Substitutions in a nanobody against a Lebetimonas CDC27 family protein

The target is a CDC27 family protein from an unclassified Lebetimonas, possibly a single domain of it.

Target sequence: MTLAKNYYKNGDYENALKWAKNANLQNKNKPESWIIVAKSLYKLNQKQKAIKILKIYYDYTKNKDILNIIERMKNGETF

Starting nanobody, numbered sequentially like the target: QVQLQESGGGLVEAGGSLRLSCLGSGLGVLLMDMGWFRQAPGKEREFVASISWDGDSTNYADSVKGRFTISRDNAKNTVYLQMSSLKPEDTAVYYCAGLSNGTPSVWGQGTQVTVSS

In silico complex, binder last:
Amino acid sequence: MTLAKNYYKNGDYENALKWAKNANLQNKNKPESWIIVAKSLYKLNQKQKAIKILKIYYDYTKNKDILNIIERMKNGETF
Amino acid sequence: QVQLQESGGGLVEAGGSLRLSCLGSGLGVLLMDMGWFRQAPGKEREFVASISWDGDSTNYADSVKGRFTISRDNAKNTVYLQMSSLKPEDTAVYYCAGLSNGTPSVWGQGTQVTVSS
Repeated sequence: MTLAKNYYKNGDYENALKWAKNANLQNKNKPESWIIVAKSLYKLNQKQKAIKILKIYYDYTKNKDILNIIERMKNGETF
Repeated sequence: QVQLQESGGGLVEAGGSLRLSCLGSGLGVLLMDMGWFRQAPGKEREFVASISWDGDSTNYADSVKGRFTISRDNAKNTVYLQMSSLKPEDTAVYYCAGLSNGTPSVWGQGTQVTVSS
């Protein structure tokens, strides 16, 4: 997770995505890893995939903070 | 920890159909590309089919193209293999796998498929 966050901060969104997916496999289903996956996809110009993955996470966990992120992405907000 | 459990195997006559299921535990499976592999007696485990995490992309081994269909239902955390026009050559233990960079990193226990002539 820390590695993925550092890649994201440095603008290396491909590595941020790779390592956030890996952290999600190992650190169970924490929201932070899912959010970094989605934000990385968003930065890689894959907005629809970013929203889709957050919808899957929301449908499974009902974590309401995820709805806010989805709406911000739909509105084209910067992350 | 990610775990995978296959089901739906059994005995079926040649020309018949069978649907295998792979139930994932944990939400991490929903971010994985998934695959089906098989191992016949005395042979190495071989690729059968794969599906991307979002369901948009699939791949098949030449030997099963047109007969097998991989799909997934992320609401149920399940991957399916619909097998049609089964042949005795399809007899094997079928394994579900989670893929990391196209390479299996998590395996299920396997389910036996036996196709009788």

All structures and binding outcomes here are computed predictions, and none has been checked by experiment.

The first round tests W53Y in the binder's CDR2. The mutant should, by prediction, bind more avidly than the starting design, and it becomes the current lead. Trp53 lay against target Leu41, Lys49 and Ile53. The smaller Tyr53 keeps the Ile53 contact and trades the other two for target Lys21, which also gains a salt bridge to binder Asp33. The gain may come from a ring that still covers hydrophobic surface while allowing this charge pair to form.

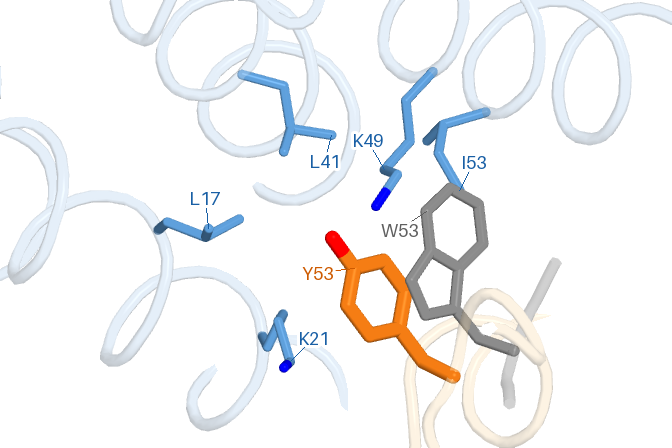
W53Y beside target Lys21, Leu41, Lys49 and Ile53, with the old side chain gray, the new one orange and target residues blue. Each close-up shows one of several predicted models, with close polar atoms joined by dashes; a bond that most other predictions lack is treated as absent in the text.

The next round combines L31V in CDR1, the reversion Y53W, and T103Q in CDR3. The combination is predicted to be detrimental to binding, and the lead stays. Binder Leu31 had nestled among target Asn24, Trp34, Val37 and Ile53, while Thr103 had no stable partner. The variant cannot be placed reliably on the target. A shorter valine may underfill Leu31's site, but the three effects cannot be separated.

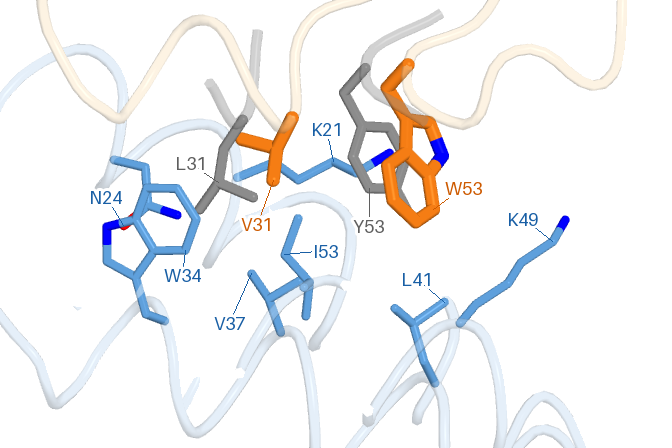
L31V and Y53W with target Lys21, Trp34, Val37, Leu41 and Ile53.

L30V, in CDR1, is classed as affinity-enhancing in the prediction and joins the lead. Binder Leu30 touched target Trp34 and Tyr60, whereas Val30 touches Trp34 and Ile56. The compact, branched side chain may sit more comfortably against this hydrophobic helical surface.

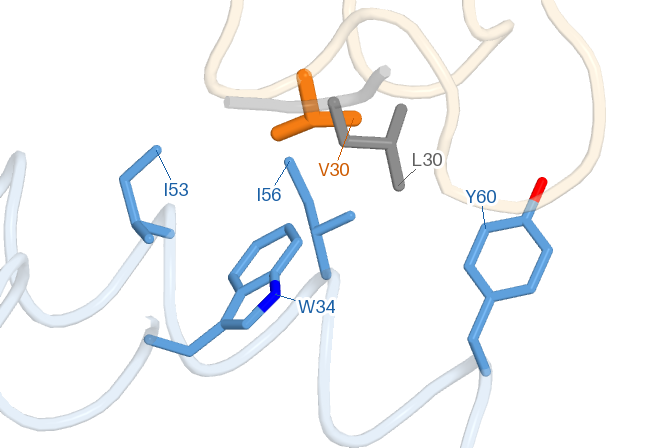
L30V with target Trp34, Ile53, Ile56 and Tyr60.

In the presence of G26I, also in CDR1, predicted binding appears greatly diminished, so the lead is unchanged. Binder Gly26 only grazed target Tyr60. Ile26 instead meets target Leu25, the binder shifts, and its Asp33 loses the salt bridge to target Lys21. The loop as it stands seems unable to take the added bulk without moving.

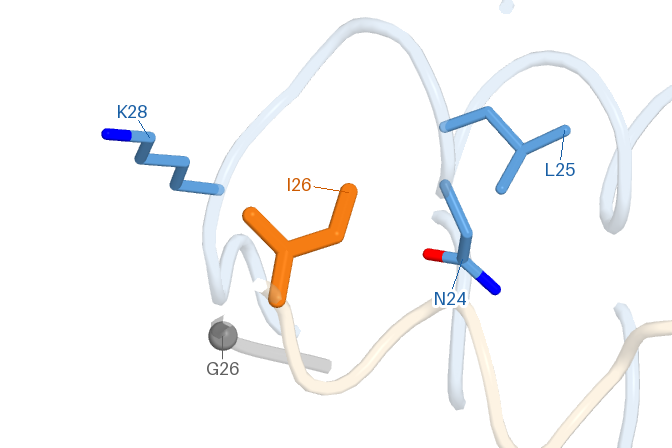
G26I near target Asn24, Leu25 and Lys28, with the old binder laid onto the new pose.

A variant carrying V30L, L31V and D56G has an estimated affinity far below that of the current lead and is dropped. No dependable binding mode emerges. The substitutions undo the valine at binder position 30, shorten Leu31 again, and remove the CDR2 carboxylate that paired with target Lys49. Any of these could contribute.

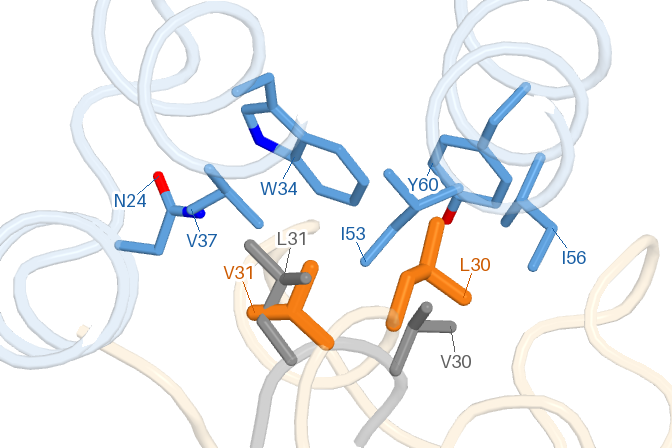
L31V and V30L with target Asn24, Trp34, Val37, Ile53, Ile56 and Tyr60.

The L27W mutant is expected to bind far less avidly than the current lead and is set aside. Binder Leu27 in CDR1 fitted against target Asn29, Trp34, Tyr57 and Tyr60, but with tryptophan the complex has no well-defined arrangement. With the neighboring binder residues as they are, the indole may be too large for that spot.

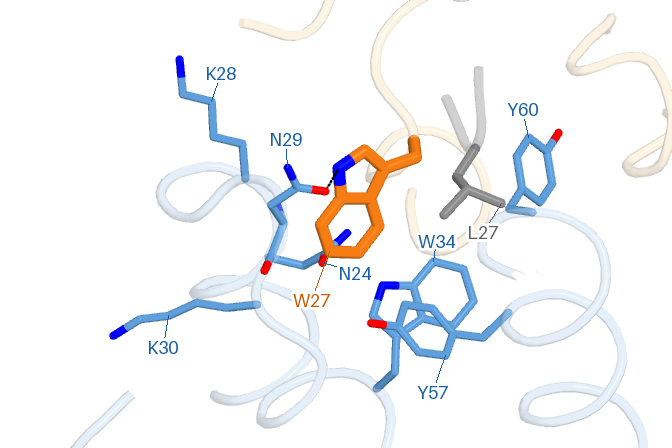
L27W with target Asn29, Trp34, Tyr57 and Tyr60.

Together, G26E, L27M and M32R in CDR1 are predicted to be strongly detrimental, and none is kept. Binder Glu26 only brushes target Tyr60, as glycine did. Met27 retains the three aromatic partners and exchanges target Asn29 for Lys28, Arg32 rests on target Leu25 as methionine did, and Val30 loses target Ile56. These modest changes do not explain so large a drop, though two new charges without salt bridges could be costly.

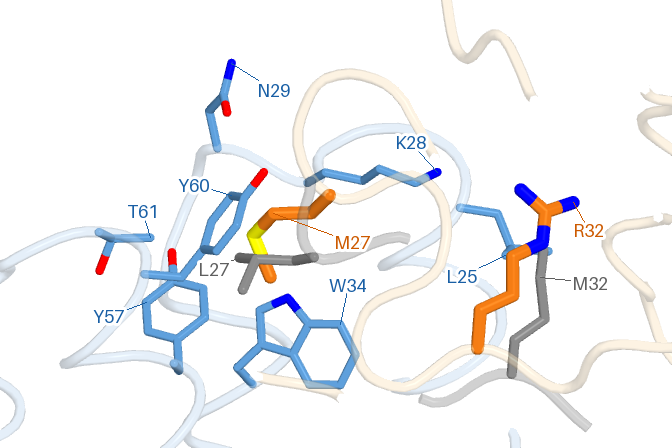
L27M and M32R with target Leu25, Lys28, Asn29, Trp34, Tyr57 and Tyr60.

The prediction classes the set V30L, Y53W and D56S as strongly affinity-reducing, and the lead stays. Binder Leu30 keeps target Trp34 but loses Ile56. Trp53 reaches target Lys21, Leu41 and Ile53, where the lead's tyrosine touches just Lys21. However, Ser56 cannot replace the salt bridge to target Lys49, and binder Asp33 loses its bridge to Lys21. The ring's wider contact apparently fails to make up for these losses.

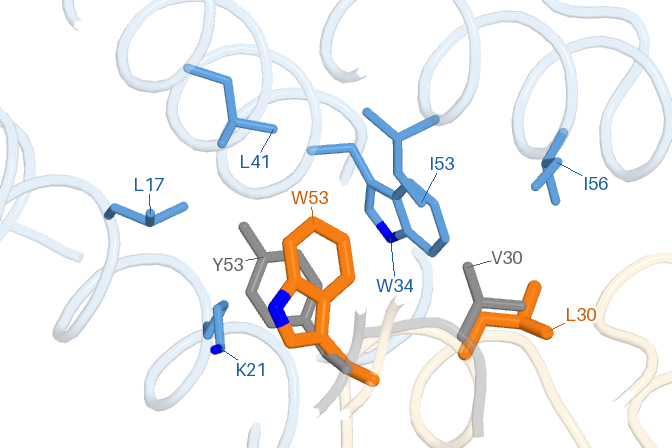
Y53W and V30L with target Lys21, Trp34, Leu41, Ile53 and Ile56.

With G26I, L27W and G28D together, predicted binding appears enhanced, and all three enter the lead. Binder Ile26 now occupies the patch of target Trp34, Tyr57 and Tyr60 that Leu27 used to cover. Trp27 lies along target Lys28, Asn29 and Tyr60 and makes a backbone hydrogen bond to Asn24. Binder Asp28 forms a salt bridge with target Lys28, where glycine had no lasting contact.

G26I and L27W were each very unfavorable alone, so this round shows how much context matters. The loop seems to rearrange as a unit, with isoleucine taking over the aromatic patch as tryptophan moves aside. G28D may enable that move, but its share is not isolated.

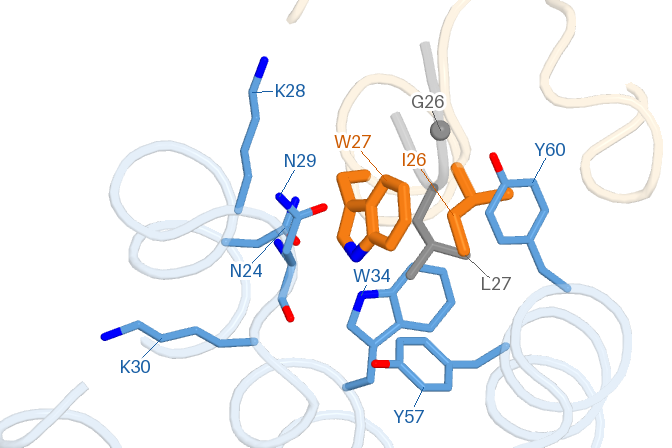
L27W and G26I with target Asn24, Lys28, Asn29, Trp34, Tyr57 and Tyr60, the old binder laid onto the new pose.

The I26V variant's affinity is estimated to be much lower than that of the current lead, so isoleucine stays. Though only one carbon smaller, binder Val26 holds no stable contact with the aromatic patch. Trp27 also loses its hydrogen bond to target Asn24 and its contacts with Lys28 and Asn29, and a new salt bridge from binder Asp28 to target Lys30 does not compensate. Isoleucine's reach probably anchors the rearranged loop.

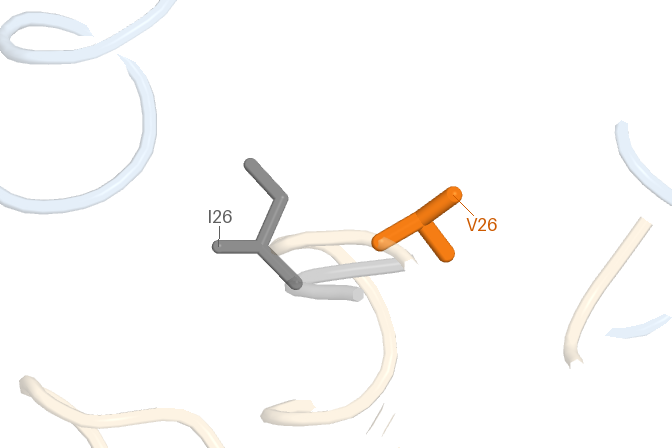
I26V with the old binder laid onto the new pose and no target residue close enough to draw.

The S100E mutant, altered in CDR3, is expected to bind much less avidly than the current lead and is discarded. Binder Ser100 only skimmed target Asn22, and with glutamate no reliable complex is found. A negative charge may be hard to accommodate beside the uncharged target Asn22 and Leu25.

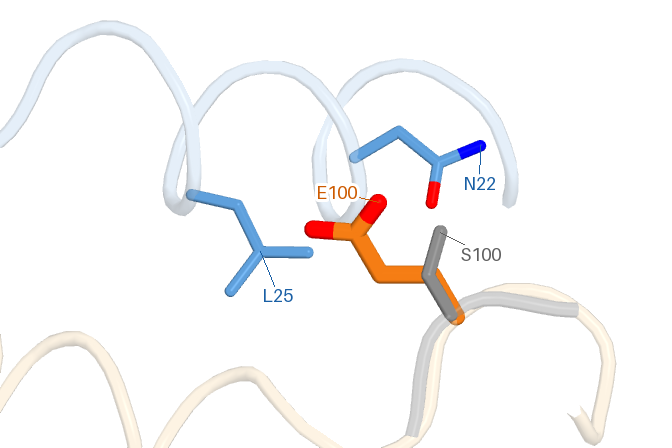
S100E near target Asn22 and Leu25, with the variant laid onto the earlier design's pose.

For predicted binding, D56L is highly detrimental, and it is not kept. Leucine cannot continue binder Asp56's salt bridge with target Lys49, and the binder's placement becomes uncertain. This single substitution suggests that the charge matters, in keeping with the earlier combinations containing glycine or serine here.

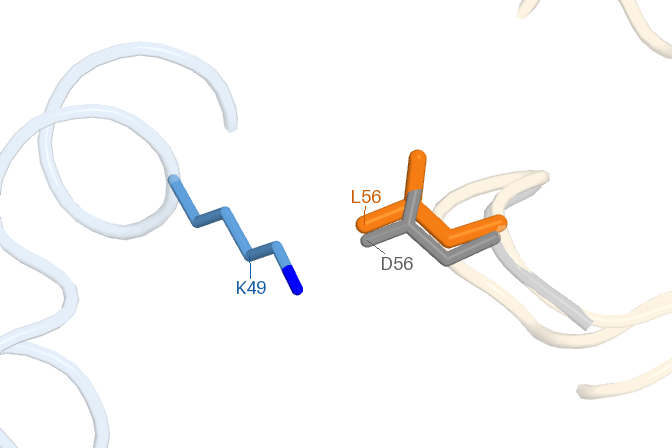
D56L near target Lys49, with the variant laid onto the earlier design's pose.

L31F is classed as strongly affinity-reducing in the prediction, leaving the lead as it is. Binder Leu31 sat among target Asn24, Trp34, Val37 and Ile53, and the phenylalanine variant finds no convincing fit. The rigid ring is hydrophobic too, but probably has the wrong size or shape.

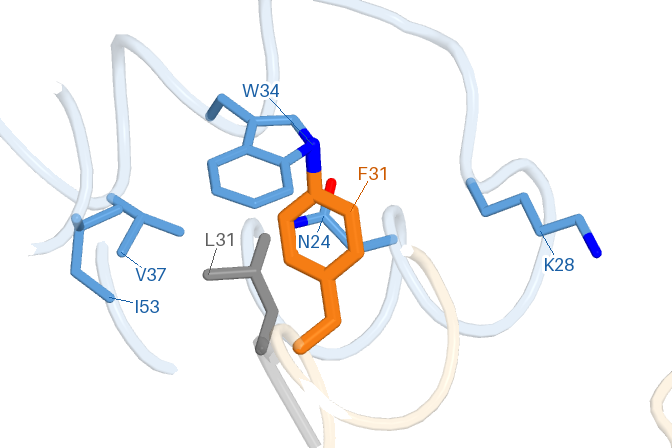
L31F with target Asn24, Trp34, Val37 and Ile53.

In the presence of N101S, predicted binding appears essentially unaffected, and the lead retains asparagine. Binder Asn101 in CDR3 made only glancing contact with target Lys18 and Asn22, and serine makes none that persists. There seems to be little to lose here in this design.

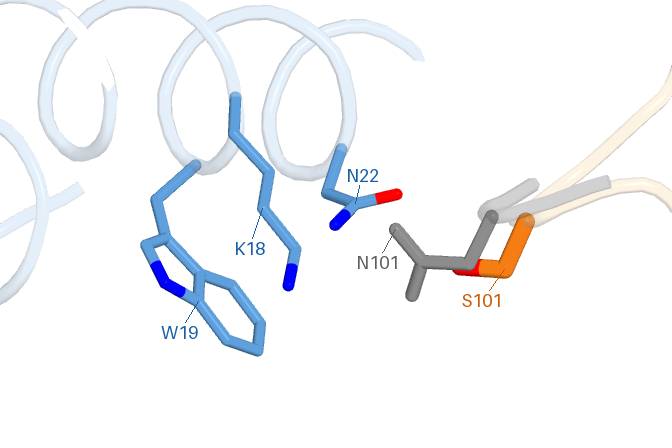
N101S with target Lys18, Trp19 and Asn22.

The L31A variant has an estimated affinity far below the current lead's and is rejected. No trustworthy pose remains, plausibly because a methyl group leaves the space by target Trp34, Val37 and Ile53 empty. With both larger and smaller residues faring badly, the site appears closely matched to leucine.

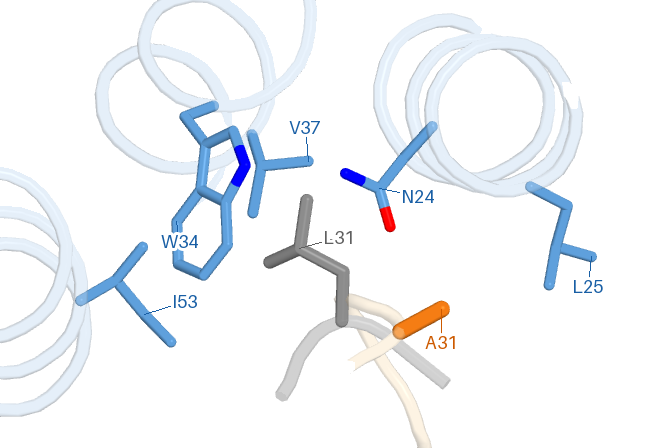
L31A with target Asn24, Trp34, Val37 and Ile53.

A mutant with W27N, M32Q and D54E is expected to bind far less avidly than the current lead and goes no further. Its position on the target is unresolved. The substitutions remove the indole lying along target Lys28 and Asn29, put a polar amide where methionine met target Leu25, and lengthen a CDR2 acid that paired with target Lys49. Which matters most is unknown.

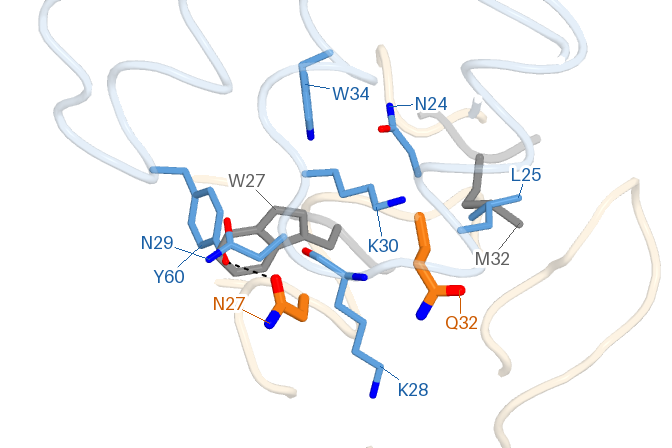
W27N and M32Q with target Asn24, Leu25, Lys28, Asn29 and Tyr60.

S105D, in CDR3, is predicted to be very detrimental and is left out. Binder Ser105 had no regular target contact, and aspartate just brushes target Leu25. A charge near that hydrophobic side chain may be unfavorable, but so faint a contact hardly explains the size of the loss.

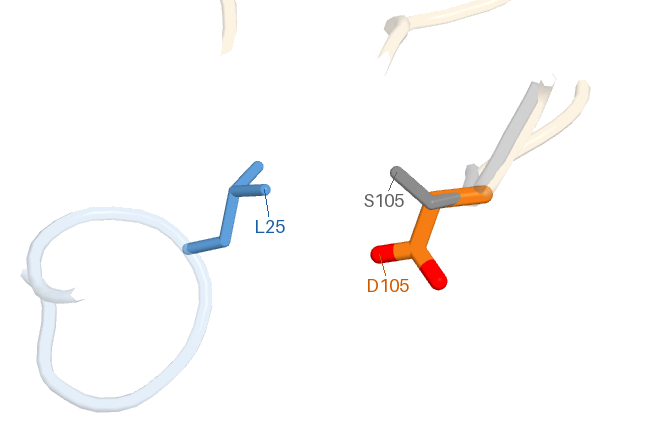
S105D near target Leu25.

The combination I26L, Y53H and N101T is classed as sharply affinity-reducing in the prediction, and the lead holds. The variant has no dependable pose. Leucine changes the branching of the anchor on target Trp34, Tyr57 and Tyr60, and histidine offers a smaller, more polar ring to target Lys21 and Ile53. These are likelier causes than the change at binder position 101, which tolerated serine, though none is isolated.

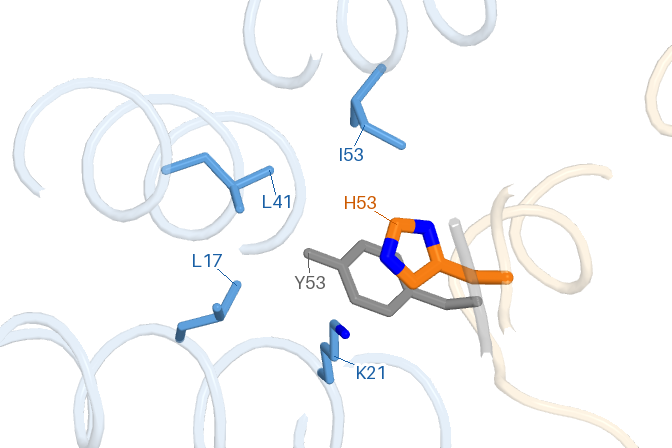
Y53H with target Leu17, Lys21, Leu41 and Ile53.

With S100Q, predicted binding appears enhanced, and this variant becomes the lead. Where serine only skimmed target Asn22, binder Gln100 hydrogen bonds to its backbone, and the neighboring Asn101 gains a hydrogen bond to the same residue. Glutamate has similar length but fared badly, which suggests that the neutral amide, able to donate a hydrogen bond, is what suits this site.

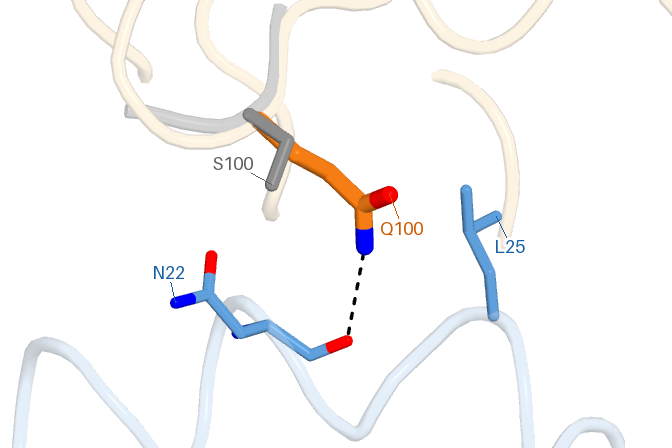
S100Q with target Asn22 and Leu25.

This lead is the best design overall, carrying G26I, L27W, G28D, L30V, W53Y and S100Q. It is predicted to bind far better than the starting nanobody, although confidence in its modelled interface is only moderate.

Final sequence: QVQLQESGGGLVEAGGSLRLSCLGSIWDVVLMDMGWFRQAPGKEREFVASISYDGDSTNYADSVKGRFTISRDNAKNTVYLQMSSLKPEDTAVYYCAGLQNGTPSVWGQGTQVTVSS

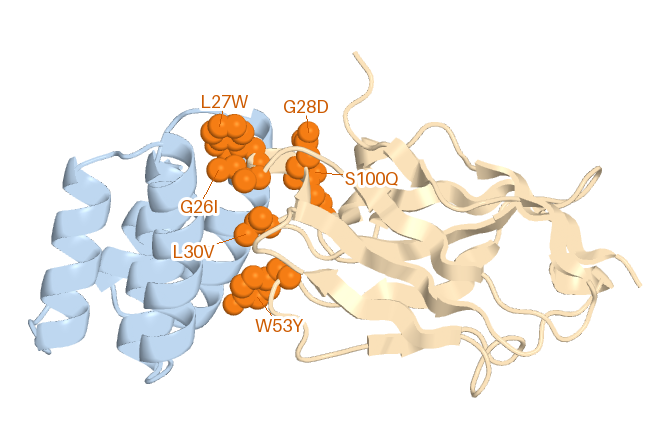
The whole final complex, with the target pale blue, the binder pale orange and side chains that differ from the start as orange spheres.

For this target, the predictions favor a closely fitted hydrophobic CDR1. Binder Ile26 covers target Trp34, Tyr57 and Tyr60, Val30 meets Trp34 and Ile56, Leu31 fills the site by Trp34, Val37 and Ile53, and Met32 rests on Leu25. Trp27 lies along target Lys28 and Asn29, but is favored only as part of the set with Ile26 and Asp28.

Around this core, the predictions favor acids that face lysines: binder Asp28 with target Lys28, Asp33 with Lys21, and Asp54 and Asp56 with Lys49. They also favor tyrosine at binder position 53, against target Lys21 and Ile53, and neutral amides in CDR3, chiefly Gln100, to hydrogen bond with target Asn22. They argue against resizing binder Leu31, shortening Ile26, removing the charge of Asp56, or placing acids at binder positions 100 and 105.